Interviewer: What is the target?

Designer: Heat shock protein 15 from Pseudomonadota. Its sequence is: MEKNDGVRLDRWLWSARFFKTRQNAADAVRSGRVLINEQRTKPAKTVRTGDKLQIRKAAFRYLIEVTVLTEKRVGPAIAASLYRESDESLQARRTLQEQMKAQRSSTRIQKGRPSKRDRRLIERLHGRGH

Interviewer: And the site?

Designer: A surface of helices, strands and loops, rich in arginine and lysine, with some hydrophobic patches. Every binding effect here is a prediction drawn from computed structures, with nothing measured.

Interviewer: Our first reference is this 84-residue minibinder: QEVLEELFGAGGEELYDYLDHDNEEEQVKYFRKKGFSKKEAKFLWDLGNKLEKDDDFFYKVYDAYIESKNGKEFYNRMYEAYKQ

Predicted structure:
């Protein structure tokens, strides 16, 4: 059953499994790690279908559009059906994952302190893709 | 231990998914079945929460992922970083 009045942002983020707890979701919103329609907001902000969220979890950024509202935490297989991630967002995250995996192999072979090149790669990964 | 190598293979963004369970009780139950002790399974829940709340901690865990040779070393490095 669809609802006209939307869902609290912190509740929806938790329901869609972006965060392990509702409190973690609320903290992420307060700290500006979650934007709605490109703007900072509050945990109580009402989310509706069509709203666009930018969600940051460390180096990873999700650019999604809300497609289904729910107040219940859904299973992992269902969670991705609650939103549509842009192709750009998905590709950027996958590229970062591959870069991290490649860095792991290179660093293990070299052993010891990271080189200047490794440090620049690590700093790029930490830069969050702005 | 095979479960430690599974954990190690989940480094990076896959670690968030690997630690994504409905609640603490379910995650602890899951990892105990995998061969972790109750204390270790509870630590993995707390680790997952810290990863979401503390960006600096994520990068410390990523450094542990990069620098470790095997799952046991990775687990121990994450545990040490968590205690800081």
């Amino acid at each position: 059953m669809e609802k006209n009045d939307g869902v609290r942002l912190d509740r929806w983020l938790w329901s869609a499994r972006f965060f392990k707890t509702r409190q973690n979701a609320a903290d992420a919103v307060r700290s500006g790690r979650v934007l709605i329609n490109e703007q900072r907001t509050k945990p109580a902000k009402t989310v509706r279908t069509g709203d666009k969220l930018q969600i940051r979890k460390a180096a990873f950024r999700y650019l999604i559009e809300v497609t289904v509202l729910t107040e219940k935490r859904v299973g992992p297989a269902i969670a991705a059906s609650l939103y549509r991630e842009s192709d750009e967002s998905l590709q950027a995250r996958r590229t970062l994952q591959e870069q991290m995996k490649a860095q792991r192999s290179s660093t293990r072979i070299q052993k010891g302190r990271p080189s200047k090149r490794d440090r620049r790669l690590i700093e790029r990964l930490h830069g969050r893709g702005h | 231990q095979e479960v430690l190598e599974e954990l190690f293979g989940a480094g990076g963004e896959e670690l968030y998914d690997y630690l994504d369970h409905d609640n603490e009780e379910e995650q602890v139950k899951y990892f105990r079945k995998k061969g972790f002790s109750k204390k270790e399974a509870k630590f993995l829940w707390d680790l997952g929460n810290k990863l979401e709340k503390d960006d600096d901690f994520f990068y410390k865990v990523y450094d542990a992922y990069i620098e470790s040779k095997n799952g046991k070393e990775f687990y121990n490095r994450m545990y040490e970083a968590y205690k800081q």

What does p.Phe8Ala do to it?

Designer: Phe8, in helix 1, rests against target Arg104. The variant is far more likely to bind, by the model, and becomes the reference. Ala8 hydrogen-bonds to Arg104 through its backbone, as binder Gly11 and Glu13 now do to target Gln97. Removing bulk probably lets the main chain settle closer.

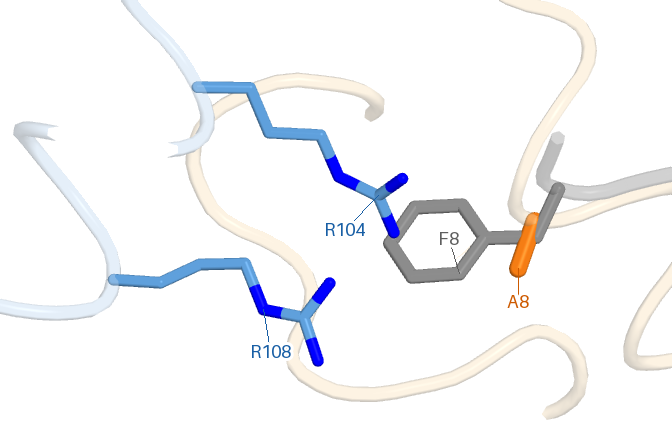
The p.Phe8Ala change near target Arg104 and Arg108, with the old side chain gray, the new orange and target residues blue. Only one of the repeated predictions is pictured each time, with dashes for its possible hydrogen bonds; only those that persist from model to model count as bonds in the text.

Interviewer: What about p.Asn49Phe, in helix 4?

Designer: Asn49 touches target Lys20 and hydrogen-bonds to target Asn24. The change is computed to be strongly unfavorable. Phenylalanine contacts target Lys20 and Thr21 but cannot make that bond, and binder Gln27 loses its own to Lys20. This spot seems to suit a compact polar group.

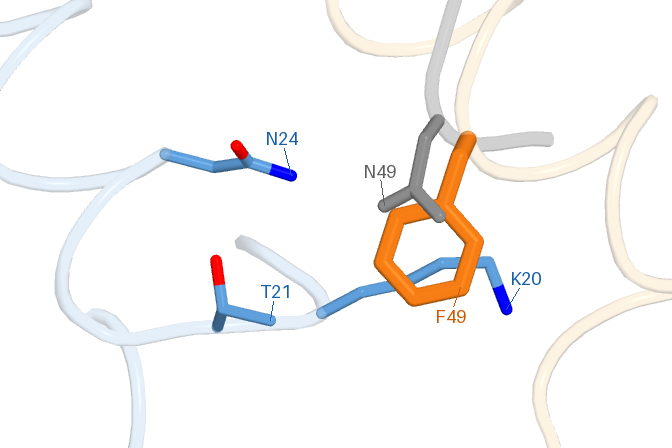
The p.Asn49Phe change with target Lys20, Thr21 and Asn24.

Interviewer: And p.Tyr59Leu, in helix 5?

Designer: Tyr59 lies against target Ala59, Arg119, Glu123 and Arg128. The variant underperforms in silico. Leucine meets target Ile122 and His126 instead, perhaps lacking the flat surface needed to cover Ala59.

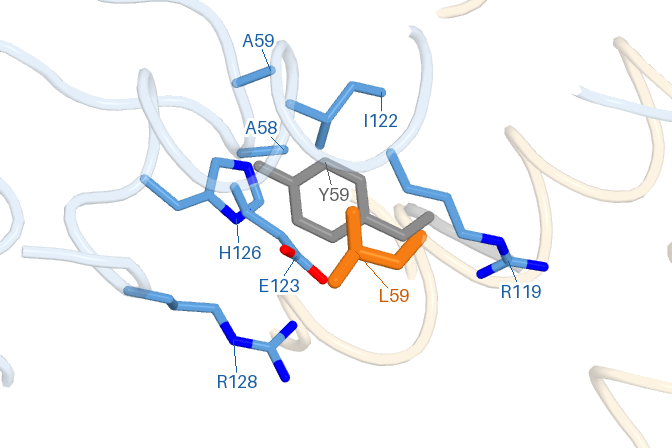
The p.Tyr59Leu change among target Ala59, Arg119, Ile122 and His126.

Interviewer: How does p.Tyr16Leu fare?

Designer: Tyr16, in helix 2, leans on target Lys57. The score hardly moves, so the reference stays. Leucine contacts target Ala58 and Phe60. Binder Glu52 loses its salt bridge to Lys57 while binder Lys53 gains one to target Asp27, possibly an even trade.

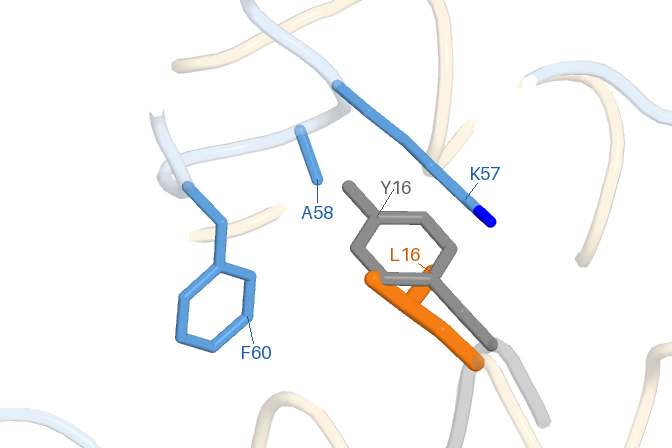
The p.Tyr16Leu change beside target Lys57, Ala58 and Phe60.

Interviewer: What happens with p.Ile66Trp?

Designer: Ile66, in helix 5, nestles against target Gln103 and Arg104. This variant is expected to be a much weaker binder. Tryptophan reaches target Arg108, the binder shifts, and its Glu13 loses target Phe60 and Tyr62. The ring is probably too large for the original fit.

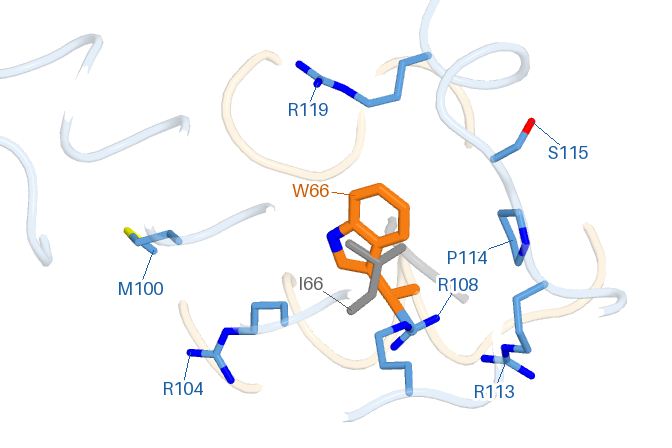
The p.Ile66Trp change near target Met100, Arg104 and Arg108.

Interviewer: And p.Glu5Asp?

Designer: Glu5, in helix 1, has no lasting target contact. The change is computed to be neutral and is not kept. Aspartate has none either, and it preserves the charge, which may explain the tolerance.

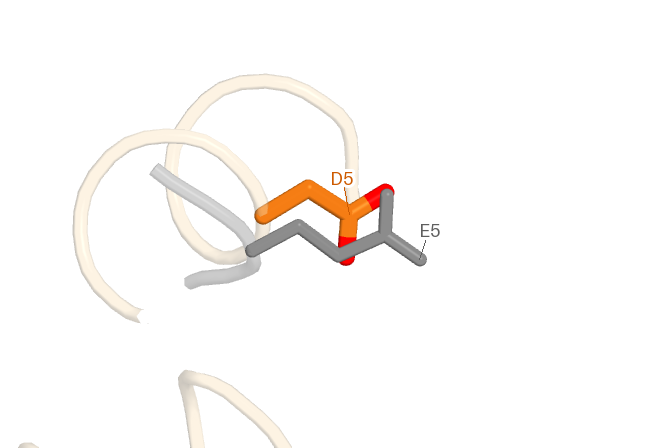
The p.Glu5Asp change, with no target residue close enough to draw.

Interviewer: What of p.Asn49His?

Designer: Asn49 sits against target Lys20, bonded to target Asn24. The variant is inferior by the score. Histidine keeps both interactions, so the contacts don't explain the drop.

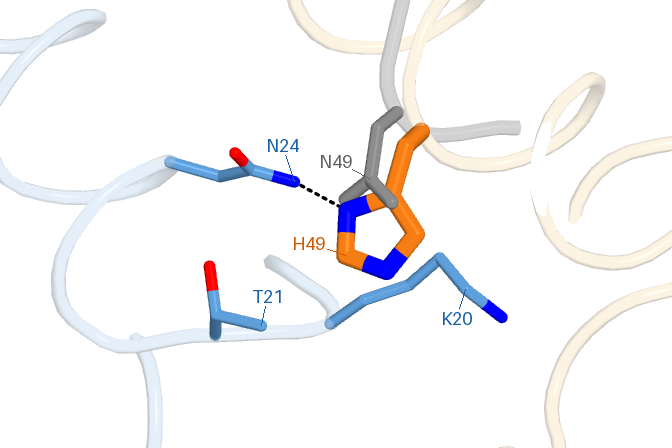
The p.Asn49His change with target Lys20, Thr21 and Asn24.

Interviewer: How about p.Ser68Leu?

Designer: Ser68, in a loop, only grazes target Arg104 and Arg108. By the model, binding becomes much less likely. Leucine finds no stable partner, and the binder repositions, losing its backbone bonds to target Gln97 and the salt bridge from its Glu14 to target Lys101. The loop may need a small or polar residue.

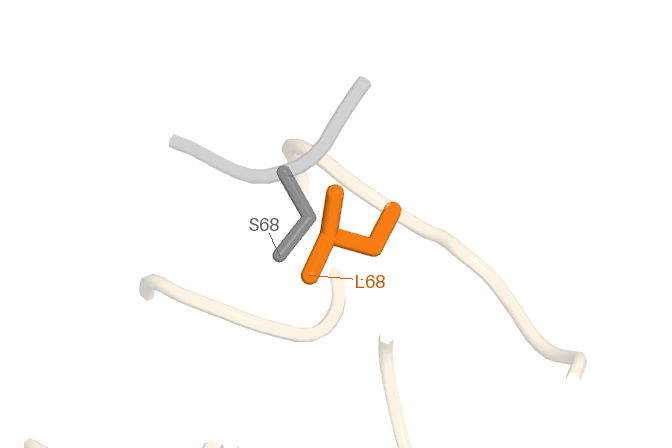
The p.Ser68Leu change, with the old binder overlaid on the new pose and no target residue close enough to draw.

Interviewer: What does p.Phe58Ile do?

Designer: Phe58, in helix 5, spans target Ala58, Phe60 and Met100. The variant underperforms badly in silico. Isoleucine retains only Ala58, and the backbone bonds to target Gln97 disappear. Hydrophobicity alone seems insufficient without the ring's reach.

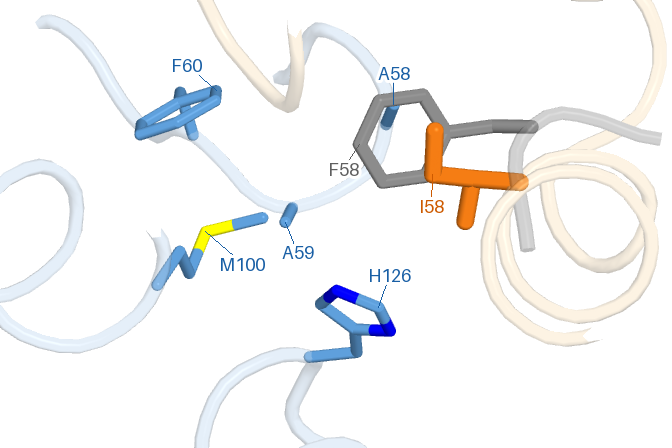
The p.Phe58Ile change among target Ala58, Phe60 and Met100.

Interviewer: And p.Tyr59Phe?

Designer: Tyr59 contacts target Ala59, Arg119, Glu123 and Arg128. Predicted binding is about the same, and tyrosine stays. Phenylalanine still covers Ala59 and also meets target His126. Given the leucine result, the ring appears to matter more than the hydroxyl.

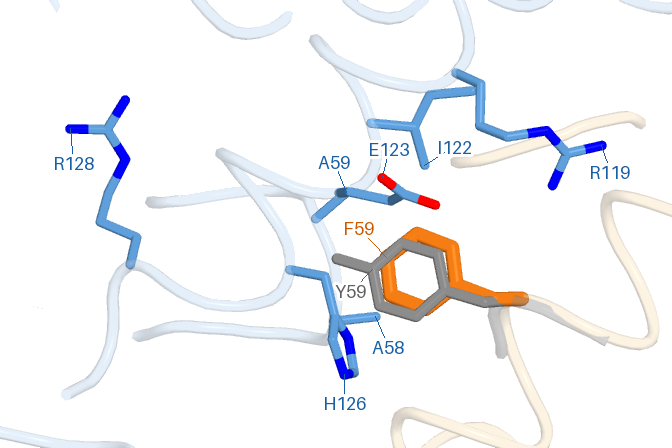
The p.Tyr59Phe change among target Ala59, Arg119 and His126.

Interviewer: What comes of p.Ala8Gln?

Designer: Ala8 has its backbone bond to target Arg104. A weaker binder is expected. Glutamine rests against Arg104 without that bond, as phenylalanine does, suggesting that small size is what counts here.

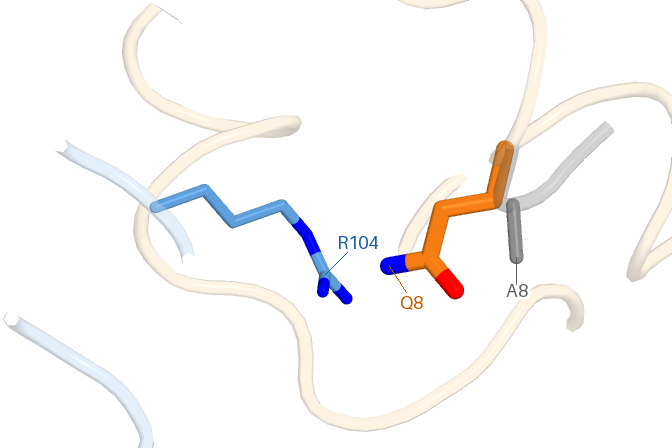
The p.Ala8Gln change beside target Arg104.

Interviewer: And p.Tyr65Trp?

Designer: Tyr65, in helix 5, touches target Arg104 and bonds to it through the backbone. The variant outperforms the reference in silico and replaces it. Tryptophan keeps both interactions and adds target Met100 and Lys101. Its broader ring plausibly covers more of the methionine and the hydrocarbon stems of those basic residues.

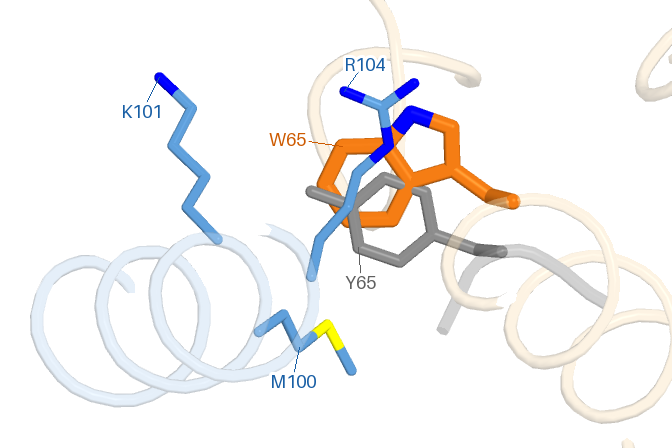
The p.Tyr65Trp change with target Met100, Lys101 and Arg104.

Interviewer: What about p.Gly12Ile?

Designer: Gly12, in a loop, just brushes target Phe60, Gln97 and Met100. The variant is far inferior by the score. Isoleucine contacts Met100, but its neighbors Gly11 and Glu13 lose their backbone bonds to Gln97. A branched side chain probably crowds or reshapes this turn.

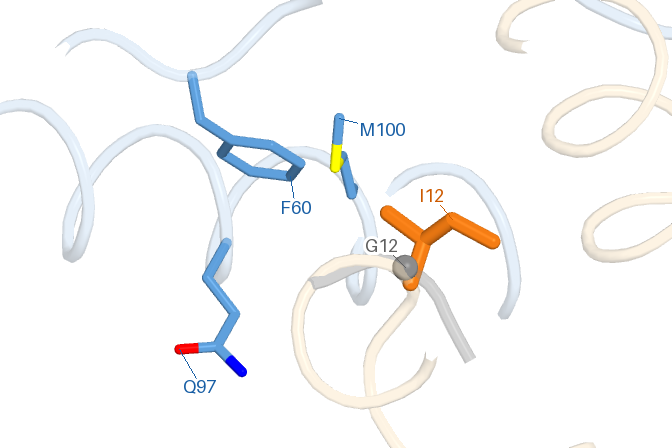
The p.Gly12Ile change near target Phe60, Gln97 and Met100.

Interviewer: How does p.Asn49Phe fare with Trp65 present?

Designer: Asn49 still touches target Lys20 and bonds to target Asn24. The variant is less likely to bind, by the model. The ring again meets target Lys20 and Thr21, displacing the Asn24 bond, while binder His21 and Asp22 lose backbone bonds to target Arg73. As histidine also falls short, a ring may simply fit poorly here.

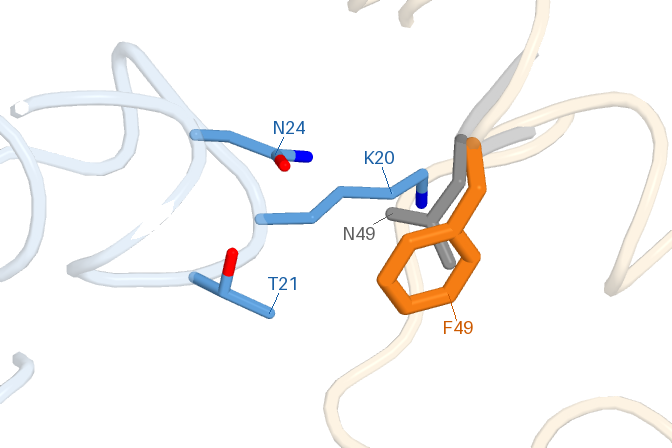
The p.Asn49Phe change with target Lys20, Thr21 and Asn24.

Interviewer: And p.Gly9Asp?

Designer: Gly9, in helix 1, makes no consistent target contact. The change is computed to be highly unfavorable. Aspartate makes none either, yet binder Phe58 loses target Met100. Direct contacts offer no explanation, though the backbone may need glycine's flexibility.

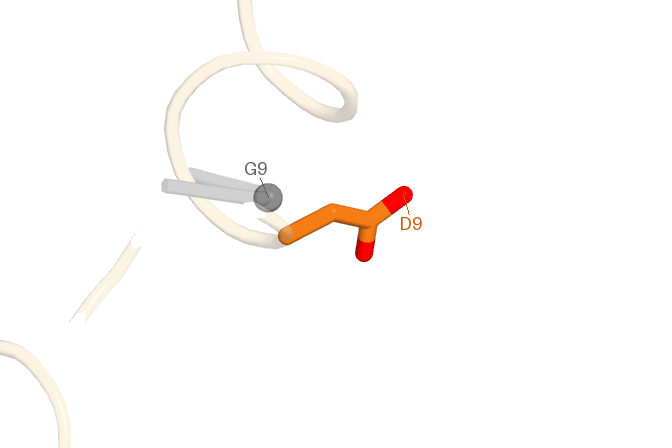
The p.Gly9Asp change, with no target residue close enough to draw.

Interviewer: What happens with p.Glu52Leu?

Designer: Glu52, in helix 4, touches target Phe19, Lys20 and Lys57. It hydrogen-bonds to target Asn24 and the Lys20 backbone, bonds through its own backbone to target Arg33, and forms a salt bridge with Lys57. The variant is expected to bind far more weakly. The model cannot place it reliably, so new contacts are unknown. Presumably leucine cannot replace the carboxylate's polar network.

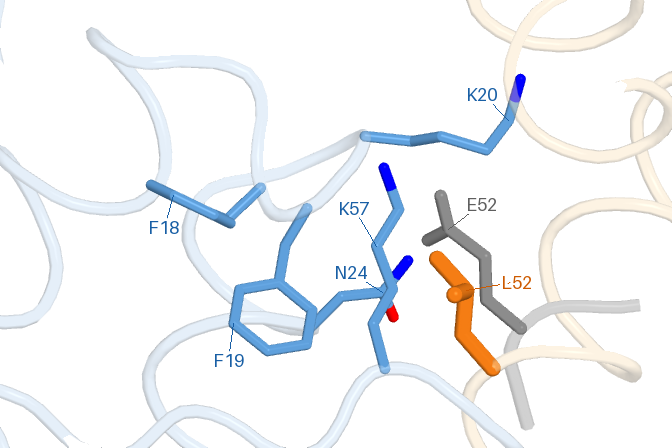
The p.Glu52Leu change near target Phe19, Lys20, Asn24 and Lys57.

Interviewer: Which design is best overall?

Designer: The one carrying p.Phe8Ala and p.Tyr65Trp. It is far superior to the start by the score, with a confidently predicted interface. Its sequence is: QEVLEELAGAGGEELYDYLDHDNEEEQVKYFRKKGFSKKEAKFLWDLGNKLEKDDDFFYKVYDAWIESKNGKEFYNRMYEAYKQ

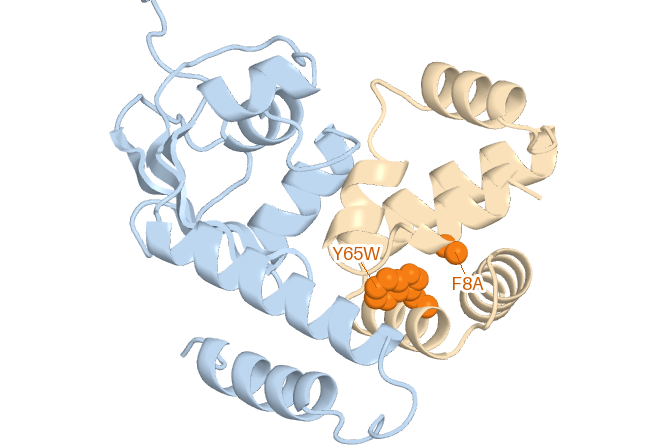
The final complex, with the target pale blue, the binder pale orange and the changed side chains as orange spheres.

Interviewer: So what does this target want from a binder?

Designer: The predictions favor acidic and polar groups facing its basic surface: Glu52 at target Lys20, Asn24 and Lys57, with compact Asn49 nearby. Binder Glu13, Glu14, Asp20 and Asp22 add salt bridges to target Arg93, Lys101, Arg17 and Arg73, though no variant tests them.

They also favor aromatic rings on helix 5: Phe58 across target Ala58, Phe60 and Met100, tyrosine or phenylalanine at binder position 59, and Trp65 along target Met100, Lys101 and Arg104. Small residues do best at Ala8, Gly9, Gly12 and Ser68, probably preserving the approach to target Gln97 and Arg104. Avoid enlarging those or Ile66, putting a ring at position 49, swapping the rings at 58 and 59 for branched chains, or making position 52 hydrophobic.